User: The target is an acyl carrier protein from Streptomycetaceae.

Target sequence: MNHIHDEVRKFLIERGMPAEFADGDDLFAVGGLSSLMAMQIVTWVERHFDIPVRADDLRLTNFRSVESICAFIESRTSSLSVTTTGLR

Starting antibody Fv, numbered sequentially along each chain: VH: EVQLVESGGGLVQPGGSLRLSCAASGFDDPILITHWVRQAPGKGLEWVASIFPAFDIKSYADSVKGRFTISADTSKNTAYLQMNSLRAEDTAVYYCARATFGISDDDTNPSDNYLRYWGQGTLVTVSS VL: DIQMTQSPSSLSASVGDRVTITCRASQSISGGVAWYQQKPGKAPKLLIYSNNKLQSGVPSRFSGSRSGTDFTLTISSLQPEDFATYYCQQYYGDIWTFGQGTKVEIK

Computed backbone of the complex, before any changes:
Amino acid sequence: MNHIHDEVRKFLIERGMPAEFADGDDLFAVGGLSSLMAMQIVTWVERHFDIPVRADDLRLTNFRSVESICAFIESRTSSLSVTTTGLR
Amino acid sequence: EVQLVESGGGLVQPGGSLRLSCAASGFDDPILITHWVRQAPGKGLEWVASIFPAFDIKSYADSVKGRFTISADTSKNTAYLQMNSLRAEDTAVYYCARATFGISDDDTNPSDNYLRYWGQGTLVTVSS
Amino acid sequence: DIQMTQSPSSLSASVGDRVTITCRASQSISGGVAWYQQKPGKAPKLLIYSNNKLQSGVPSRFSGSRSGTDFTLTISSLQPEDFATYYCQQYYGDIWTFGQGTKVEIK
Repeated sequence: MNHIHDEVRKFLIERGMPAEFADGDDLFAVGGLSSLMAMQIVTWVERHFDIPVRADDLRLTNFRSVESICAFIESRTSSLSVTTTGLR
Repeated sequence: EVQLVESGGGLVQPGGSLRLSCAASGFDDPILITHWVRQAPGKGLEWVASIFPAFDIKSYADSVKGRFTISADTSKNTAYLQMNSLRAEDTAVYYCARATFGISDDDTNPSDNYLRYWGQGTLVTVSS
Repeated sequence: DIQMTQSPSSLSASVGDRVTITCRASQSISGGVAWYQQKPGKAPKLLIYSNNKLQSGVPSRFSGSRSGTDFTLTISSLQPEDFATYYCQQYYGDIWTFGQGTKVEIK
């Protein structure tokens, strides 16, 4: 979780986001993302975290903020941190 | 098979309005950036507008800002161009085109919006 | 504003000639350029994307390259079916820009 947040924030800051934005801030609001940046985020998520991003996944609820992107990444990687059956 | 079909072209008087439709079928990837590109008789290609429906990102050429509105209905796989306050210089064949959501091994390719798929165009004539 | 200046605006060449068409961007861009072929009465057709990548089904006599702000389409051995108008296209700041076109006439 924390390393995913750090990596997502680093990626966005490298692409011109101000360093002081919050994890819940809407990336598509005022001064929002271009089509190019939106495609770069999706492609970067797919390649960097080795998860497929399907057409049905391309929605604001998954990419609106750092929080949303991180939640999407976690939902697509089989996390066993909250279940006891997968940790043995 | 992949198809883009434009409709809604025709003859209209200056100051009039027209709505173009671009129906898409046969795409395995339903989320694509959709473009309108026009070509006046005997002239080159001119980009008009684009929409990225998943994120509701829209952009327009300066020549049409304030007069044209692009939209999409993703449930119908259809994009629209509402053209208001039409002028003689808007006379053209209007193509819809879609970029492929492409993946590349280098950092230049996902950022390249290339127009893989084109319709056959619909003629808009603005004449008194 | 980025403008794409295409040269030449037209050319005539013989079958078998090597043909070169250049687009110049008015400022440095980070993205690639695409090249399209258009025959009279037809929609444009993608030839090259990302500067130098050949679209499926396009003959290998077509190639593309980049040097700084100069982008080049080359036809290594012109064929009669290559009679067409060629356009470059780039993307920057949510603006798509086409060059004005190069008409290639076969002798």

Reply: Every structure and effect described here comes from computational prediction, not measurement.

User: What happens with heavy Ile33 to Arg together with heavy Pro110 to Thr?

Reply: Predicted affinity falls sharply. In the starting design, our first reference, Ile33 in CDR-H1 grazes target Ser35 and Met39, while Pro110 in CDR-H3 rests against target Thr43. The variant has no reliable pose. A long, charged arginine may fit poorly beside the methionine, but the substitutions cannot be judged separately.

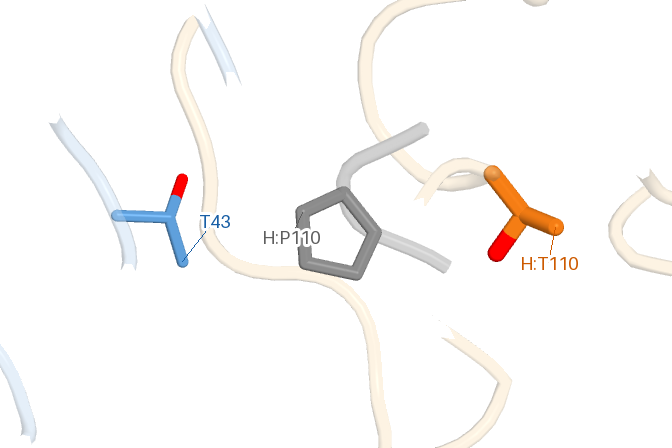
Heavy Pro110 to Thr near target Thr43, with the old side chain gray, the new one orange and target residues blue. In every panel, a dashed line is a polar contact in that particular model; only those that persist from model to model count as bonds in the text.

User: What about heavy Ile103 to Glu?

Reply: This is expected to hurt. Ile103, in CDR-H3, brushes target Thr43 and Arg47. Glutamate could in principle pair with that arginine, but it makes no lasting contact, so it may simply give up a little nonpolar surface for nothing.

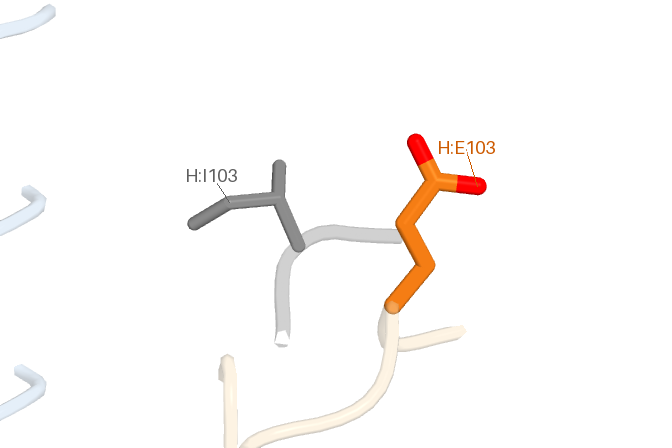
Heavy Ile103 to Glu, with no target residue close enough to draw.

User: And heavy Phe55 to Leu with heavy Ile57 to Phe, both in CDR-H2?

Reply: The pair is expected to hurt badly. Phe55 sits in a hydrophobic patch formed by target Phe28, Ala38, Val42, Leu60 and Phe63, and Ile57 lies against Phe28 and Ser35. Afterwards the complex cannot be placed with confidence, which suggests that shape matters here as well as hydrophobicity.

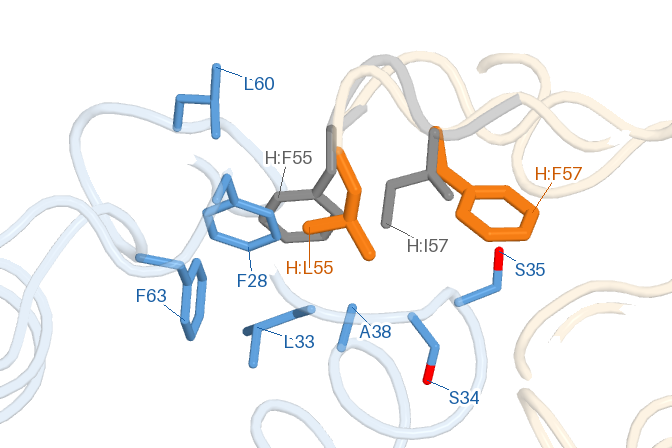
Heavy Phe55 to Leu and Ile57 to Phe by target Phe28, Ala38, Leu60 and Phe63.

User: How does heavy Ile103 to Asn fare with light Tyr91 to Phe?

Reply: Predicted affinity drops steeply. Tyr91 in CDR-L3 leans on target Leu36 and hydrogen-bonds to its backbone, whereas Ile103 makes only glancing contact. No dependable pose remains. Losing the tyrosine hydroxyl is a plausible cause, though this step does not isolate it.

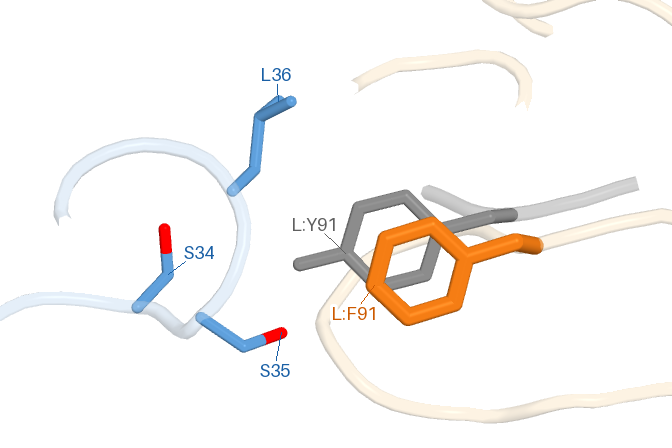
Light Tyr91 to Phe beside target Ser34, Ser35 and Leu36.

User: What do heavy Ile57 to Leu and heavy Ser104 to Lys do?

Reply: They lower predicted affinity. Ile57 touches target Phe28 and Ser35, while Ser104 in CDR-H3 has no stable partner. The variant's pose is uncertain, so either the different branching of leucine or the added charge could be responsible.

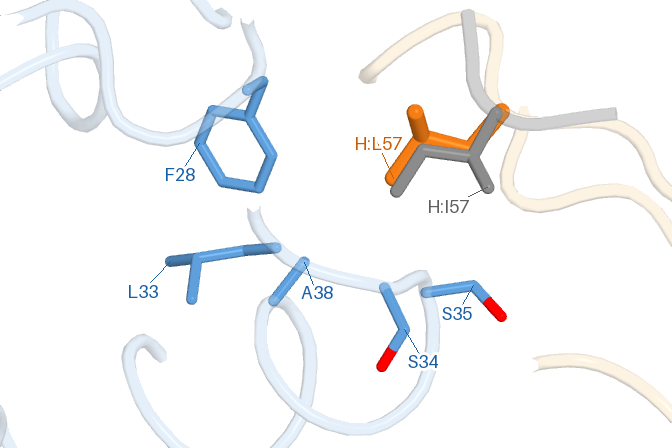
Heavy Ile57 to Leu near target Phe28 and Ser35.

User: What about light Asp94 to Lys?

Reply: A large fall in affinity is predicted. Asp94 in CDR-L3 nestles against target Ser34 and Ser35, hydrogen-bonding to the latter's backbone and side chain. This is where a loop enters a helix, a setting that often suits a carboxylate. Lysine cannot accept such bonds, and no convincing pose emerges.

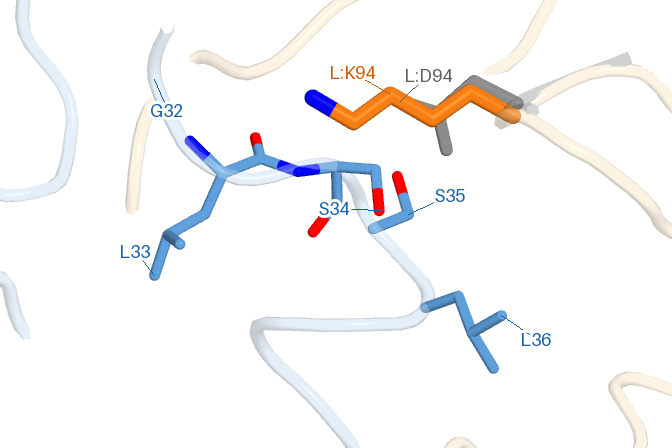
Light Asp94 to Lys beside target Ser34, Ser35 and Leu36.

User: And heavy Asn109 to Thr?

Reply: Predicted affinity rises, and this becomes the reference. Asn109 in CDR-H3 has no consistent contact, whereas threonine settles against Gln40 on a target helix. Its branched side chain may both supply packing surface and steady the loop.

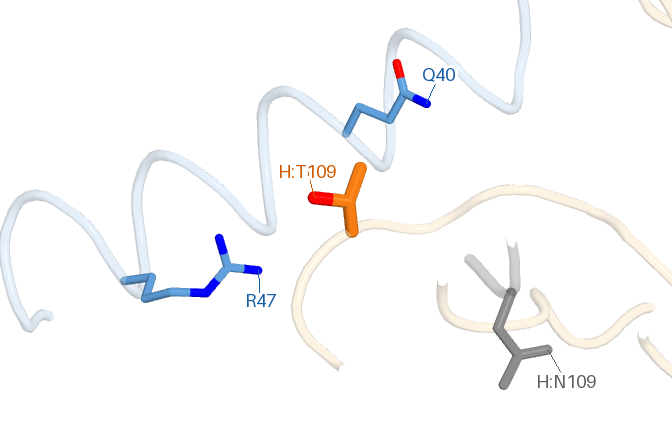
Heavy Asn109 to Thr with target Gln40 and Arg47.

User: What does heavy Phe55 to Leu do by itself?

Reply: It is expected to hurt severely. The reference's ring contacts target Phe28, Ala38, Leu60 and Phe63, and with leucine the pose becomes unreliable. The smaller side chain probably underfills this partly aromatic patch, which could be enough to explain the earlier result with Phe57.

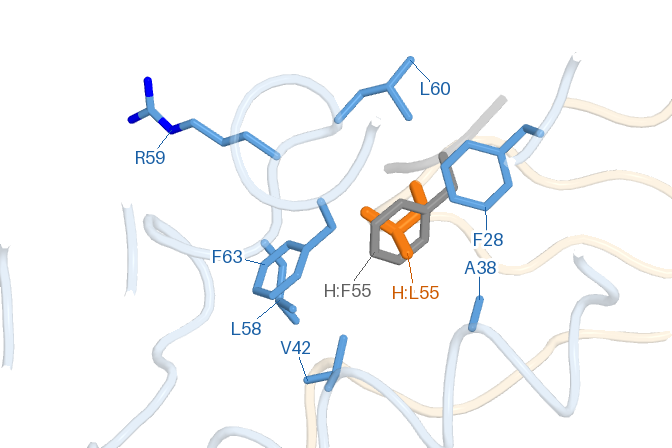
Heavy Phe55 to Leu among target Phe28, Ala38, Leu60 and Phe63.

User: How about heavy Phe101 to Tyr?

Reply: Predicted affinity falls a long way. Phe101 in CDR-H3 covers target Ser35, Leu36 and Met39. Of these, tyrosine keeps only Met39, and it adds a hydrogen bond to target Glu46. Heavy Pro30 gains target Arg54, but heavy Pro110 loses Met39. The hydroxyl seems to draw the ring away from more valuable packing.

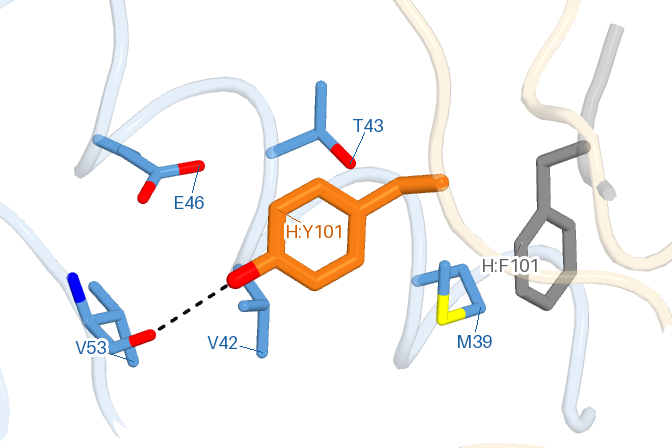
Heavy Phe101 to Tyr with target Met39, Thr43 and Glu46.

User: And heavy Thr108 to Ser?

Reply: Predicted affinity is essentially unchanged, so the reference stays. Thr108 in CDR-H3 lies against target Arg47 and hydrogen-bonds to it through the backbone. Serine only skims Thr43 and Arg47, but the backbone of heavy Asp107 picks up a bond to the arginine, perhaps compensating.

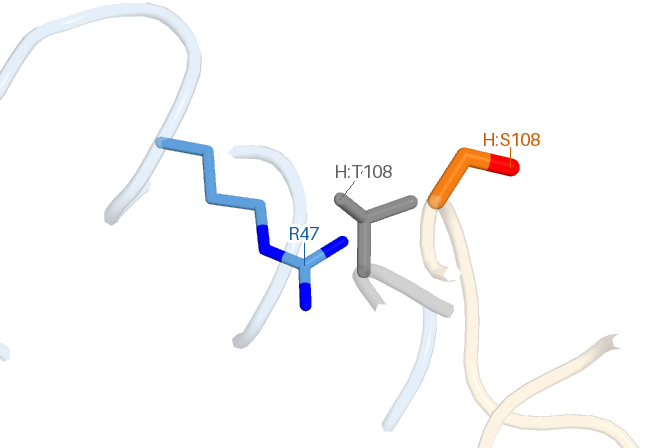
Heavy Thr108 to Ser next to target Arg47.

User: What follows from heavy Pro110 to Arg with heavy Ser111 to Asp?

Reply: The pair is expected to help and is carried forward. Pro110 contacts target Met39, Gln40 and Thr43. Arginine keeps the Met39 packing and a backbone hydrogen bond to Gln40, and adds a hydrogen bond to Thr43. Position 111 only grazes target Leu36 either way.

Heavy Thr109 loses its packing on Gln40, while heavy Asp107 gains a salt bridge and a backbone hydrogen bond with target Arg47. These polar links may explain the gain, but neither substitution can be credited alone here.

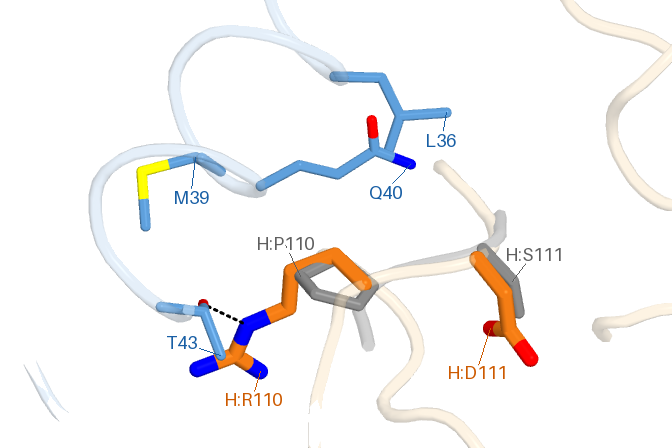
Heavy Pro110 to Arg and Ser111 to Asp along target Leu36, Met39, Gln40 and Thr43.

User: What about light Asp94 to Thr?

Reply: Down goes predicted affinity, by a wide margin. Aspartate's hold on target Ser34 and Ser35 gives way to an uncertain pose. Threonine can hydrogen-bond but is shorter and neutral, so with the lysine result this points to a need for the carboxylate itself.

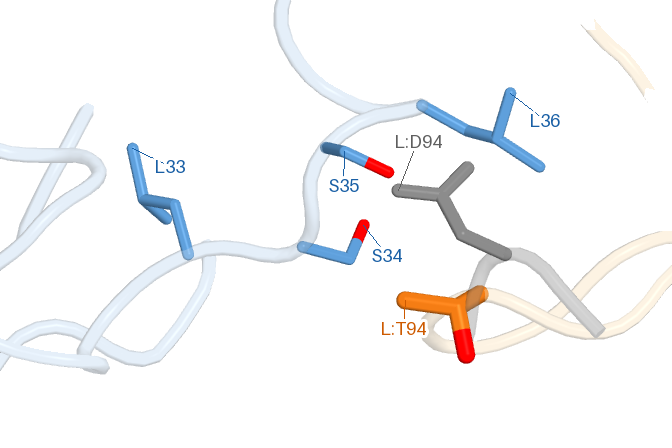
Light Asp94 to Thr beside target Ser34, Ser35 and Leu36.

User: And returning heavy Thr109 to Asn?

Reply: That is expected to hurt a great deal. Thr109 now only brushes target Gln40 and Thr43. Asparagine makes no persistent contact, and heavy Ile31 loses target Leu58. Such small changes hardly explain the size of the effect, so threonine may act mainly through loop shape.

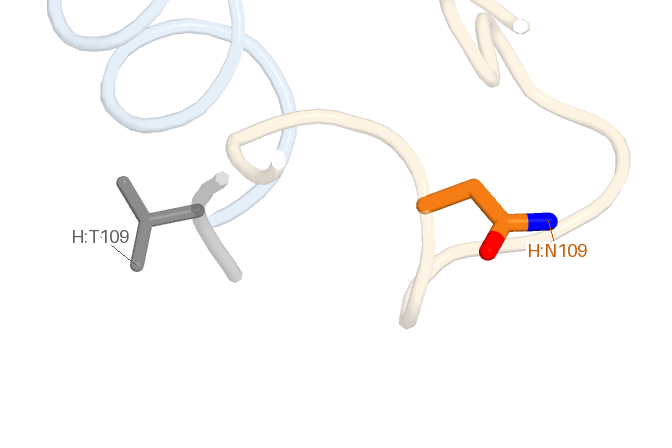
Heavy Thr109 to Asn, with no target residue within drawing range.

User: How does heavy Ala54 to Pro do with light Ile29 to Ser?

Reply: Together they cut predicted affinity sharply. Heavy position 54, in CDR-H2, touches target Leu58 before and after, and light position 29, in CDR-L1, has no regular contact in either form. Heavy Ile33 and Phe52 gain some packing. However, heavy Phe101 loses target Ser35, Arg110 loses Met39, and Asp107 loses its backbone bond to Arg47, suggesting a disturbed CDR-H3.

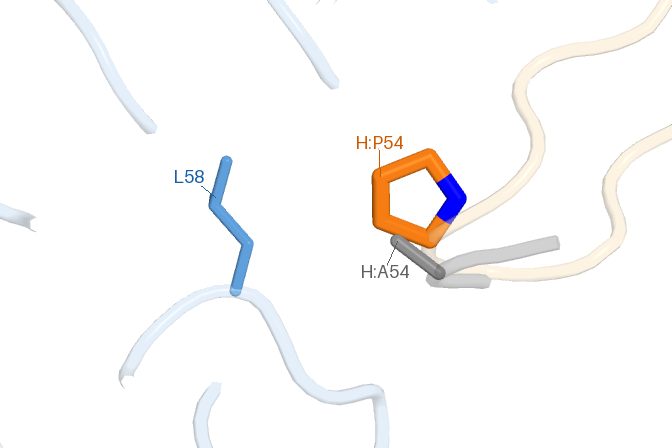
Heavy Ala54 to Pro beside target Leu58.

User: And heavy Ala54 to Pro alone?

Reply: Predicted affinity rises, giving a new reference. Proline keeps the contact with Leu58 in a target loop. Heavy Phe55 now reaches Leu58 too and heavy Ile57 gains target Ser35, although heavy Pro30 loses target Ala55. Proline may stiffen CDR-H2 in a useful shape. This implicates light Ser29 in the previous step, possibly through weaker packing inside the antibody.

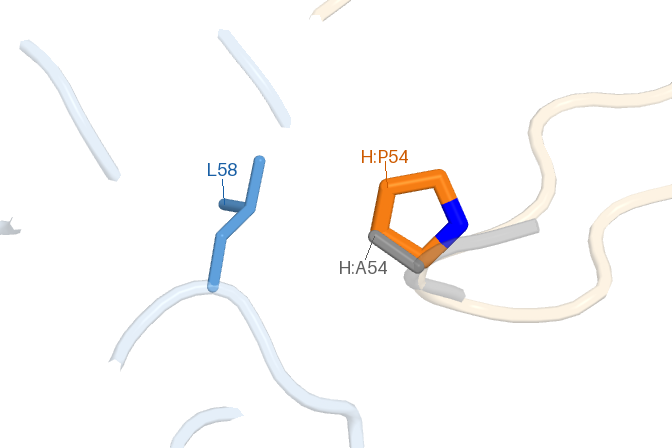
Heavy Ala54 to Pro, as a single substitution, with target Leu58.

User: What about heavy Ile103 to Tyr with heavy Asp112 to Thr?

Reply: The expected loss of affinity is large. Tyr103 packs against target Arg47, which isoleucine merely grazes, and Thr112 in CDR-H3 meets target Met39, where aspartate has no firm contact. But the pose shifts. Although heavy Phe52 gains target Ala38, heavy Phe101 loses Ser35 and Leu36, and heavy Asp107 loses its backbone bond to Arg47.

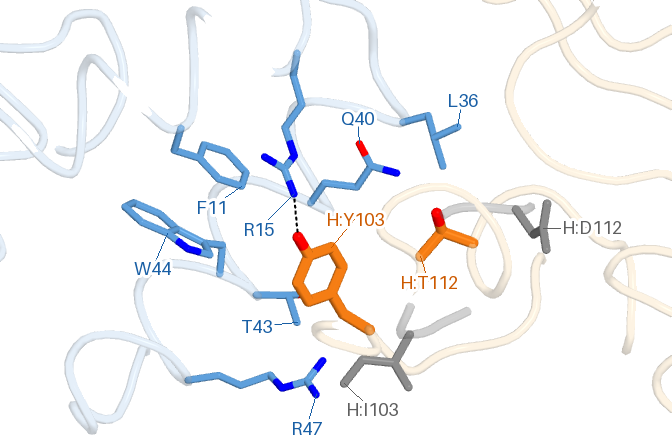
Heavy Ile103 to Tyr and Asp112 to Thr with target Leu36, Gln40, Thr43, Trp44 and Arg47.

User: What if heavy Asp112 to Thr is made alone?

Reply: Predicted affinity again falls steeply. Threonine reaches target Met39, and heavy Phe101 and Asp107 suffer the same losses, so this substitution is sufficient for that damage. Asp112 may organize CDR-H3 without itself holding the target.

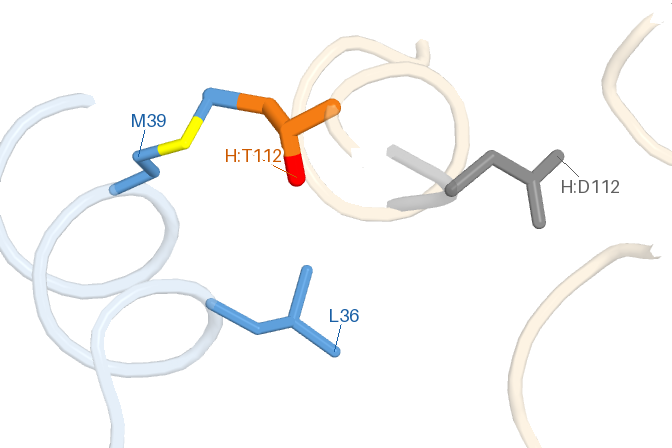
Heavy Asp112 to Thr near target Leu36 and Met39.

User: And returning heavy Arg110 to Pro?

Reply: This is expected to hurt heavily. Proline packs against target Met39, Gln40 and Thr43 and keeps the backbone bond to Gln40, and heavy Thr109 regains Gln40. The hydrogen bond to Thr43 disappears, however. Since heavy Asp111 remains, arginine itself matters in this background, perhaps through that bond or its charge.

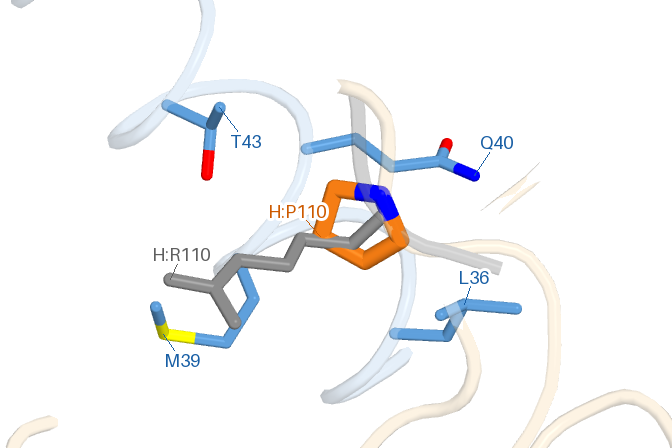
Heavy Arg110 to Pro along target Met39, Gln40 and Thr43.

User: Which design comes out best overall?

Reply: The one carrying heavy Ala54 to Pro, Asn109 to Thr, Pro110 to Arg and Ser111 to Asp, with the light chain unchanged. Its predicted affinity is far above the start's, though the modelled interface is only moderately confident.

Final sequences: VH: EVQLVESGGGLVQPGGSLRLSCAASGFDDPILITHWVRQAPGKGLEWVASIFPPFDIKSYADSVKGRFTISADTSKNTAYLQMNSLRAEDTAVYYCARATFGISDDDTTRDDNYLRYWGQGTLVTVSS VL: DIQMTQSPSSLSASVGDRVTITCRASQSISGGVAWYQQKPGKAPKLLIYSNNKLQSGVPSRFSGSRSGTDFTLTISSLQPEDFATYYCQQYYGDIWTFGQGTKVEIK

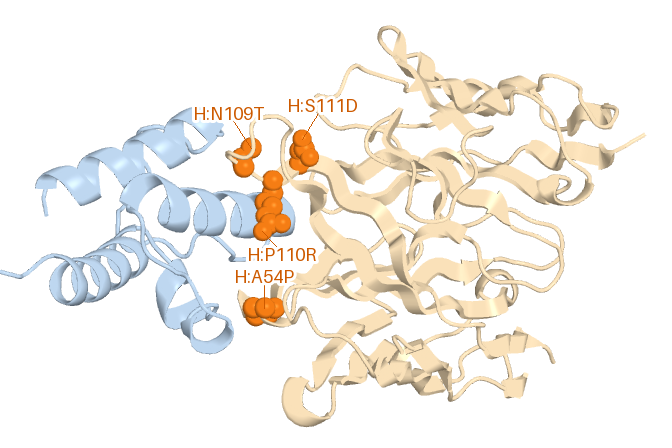
The final complex, with the target pale blue, the binder pale orange and side chains that differ from the start as orange spheres.

User: What does this target want from a binder?

Reply: The predictions favor an aromatic ring at heavy Phe55 for the hydrophobic patch around target Phe28, Ala38, Leu58, Leu60 and Phe63, flanked by heavy Pro54 and Ile57. Heavy Phe101, without a hydroxyl, covers target Ser35, Leu36 and Met39, with nonpolar heavy Ile31, Ile33 and Phe52 alongside.

At the start of that target helix, they favor the carboxylate of light Asp94 on Ser35, and probably light Tyr91 for the Leu36 backbone. Farther along, heavy Arg110 bonds to target Gln40 and Thr43, and heavy Asp107 pairs with Arg47.

They argue against shrinking heavy Phe55, replacing light Asp94 with lysine or threonine, and adding contacts that cost heavy Phe101 its packing. They also favor keeping heavy Thr109, heavy Asp112 and probably light Ile29, which touch the target little but may hold the binding loops in shape.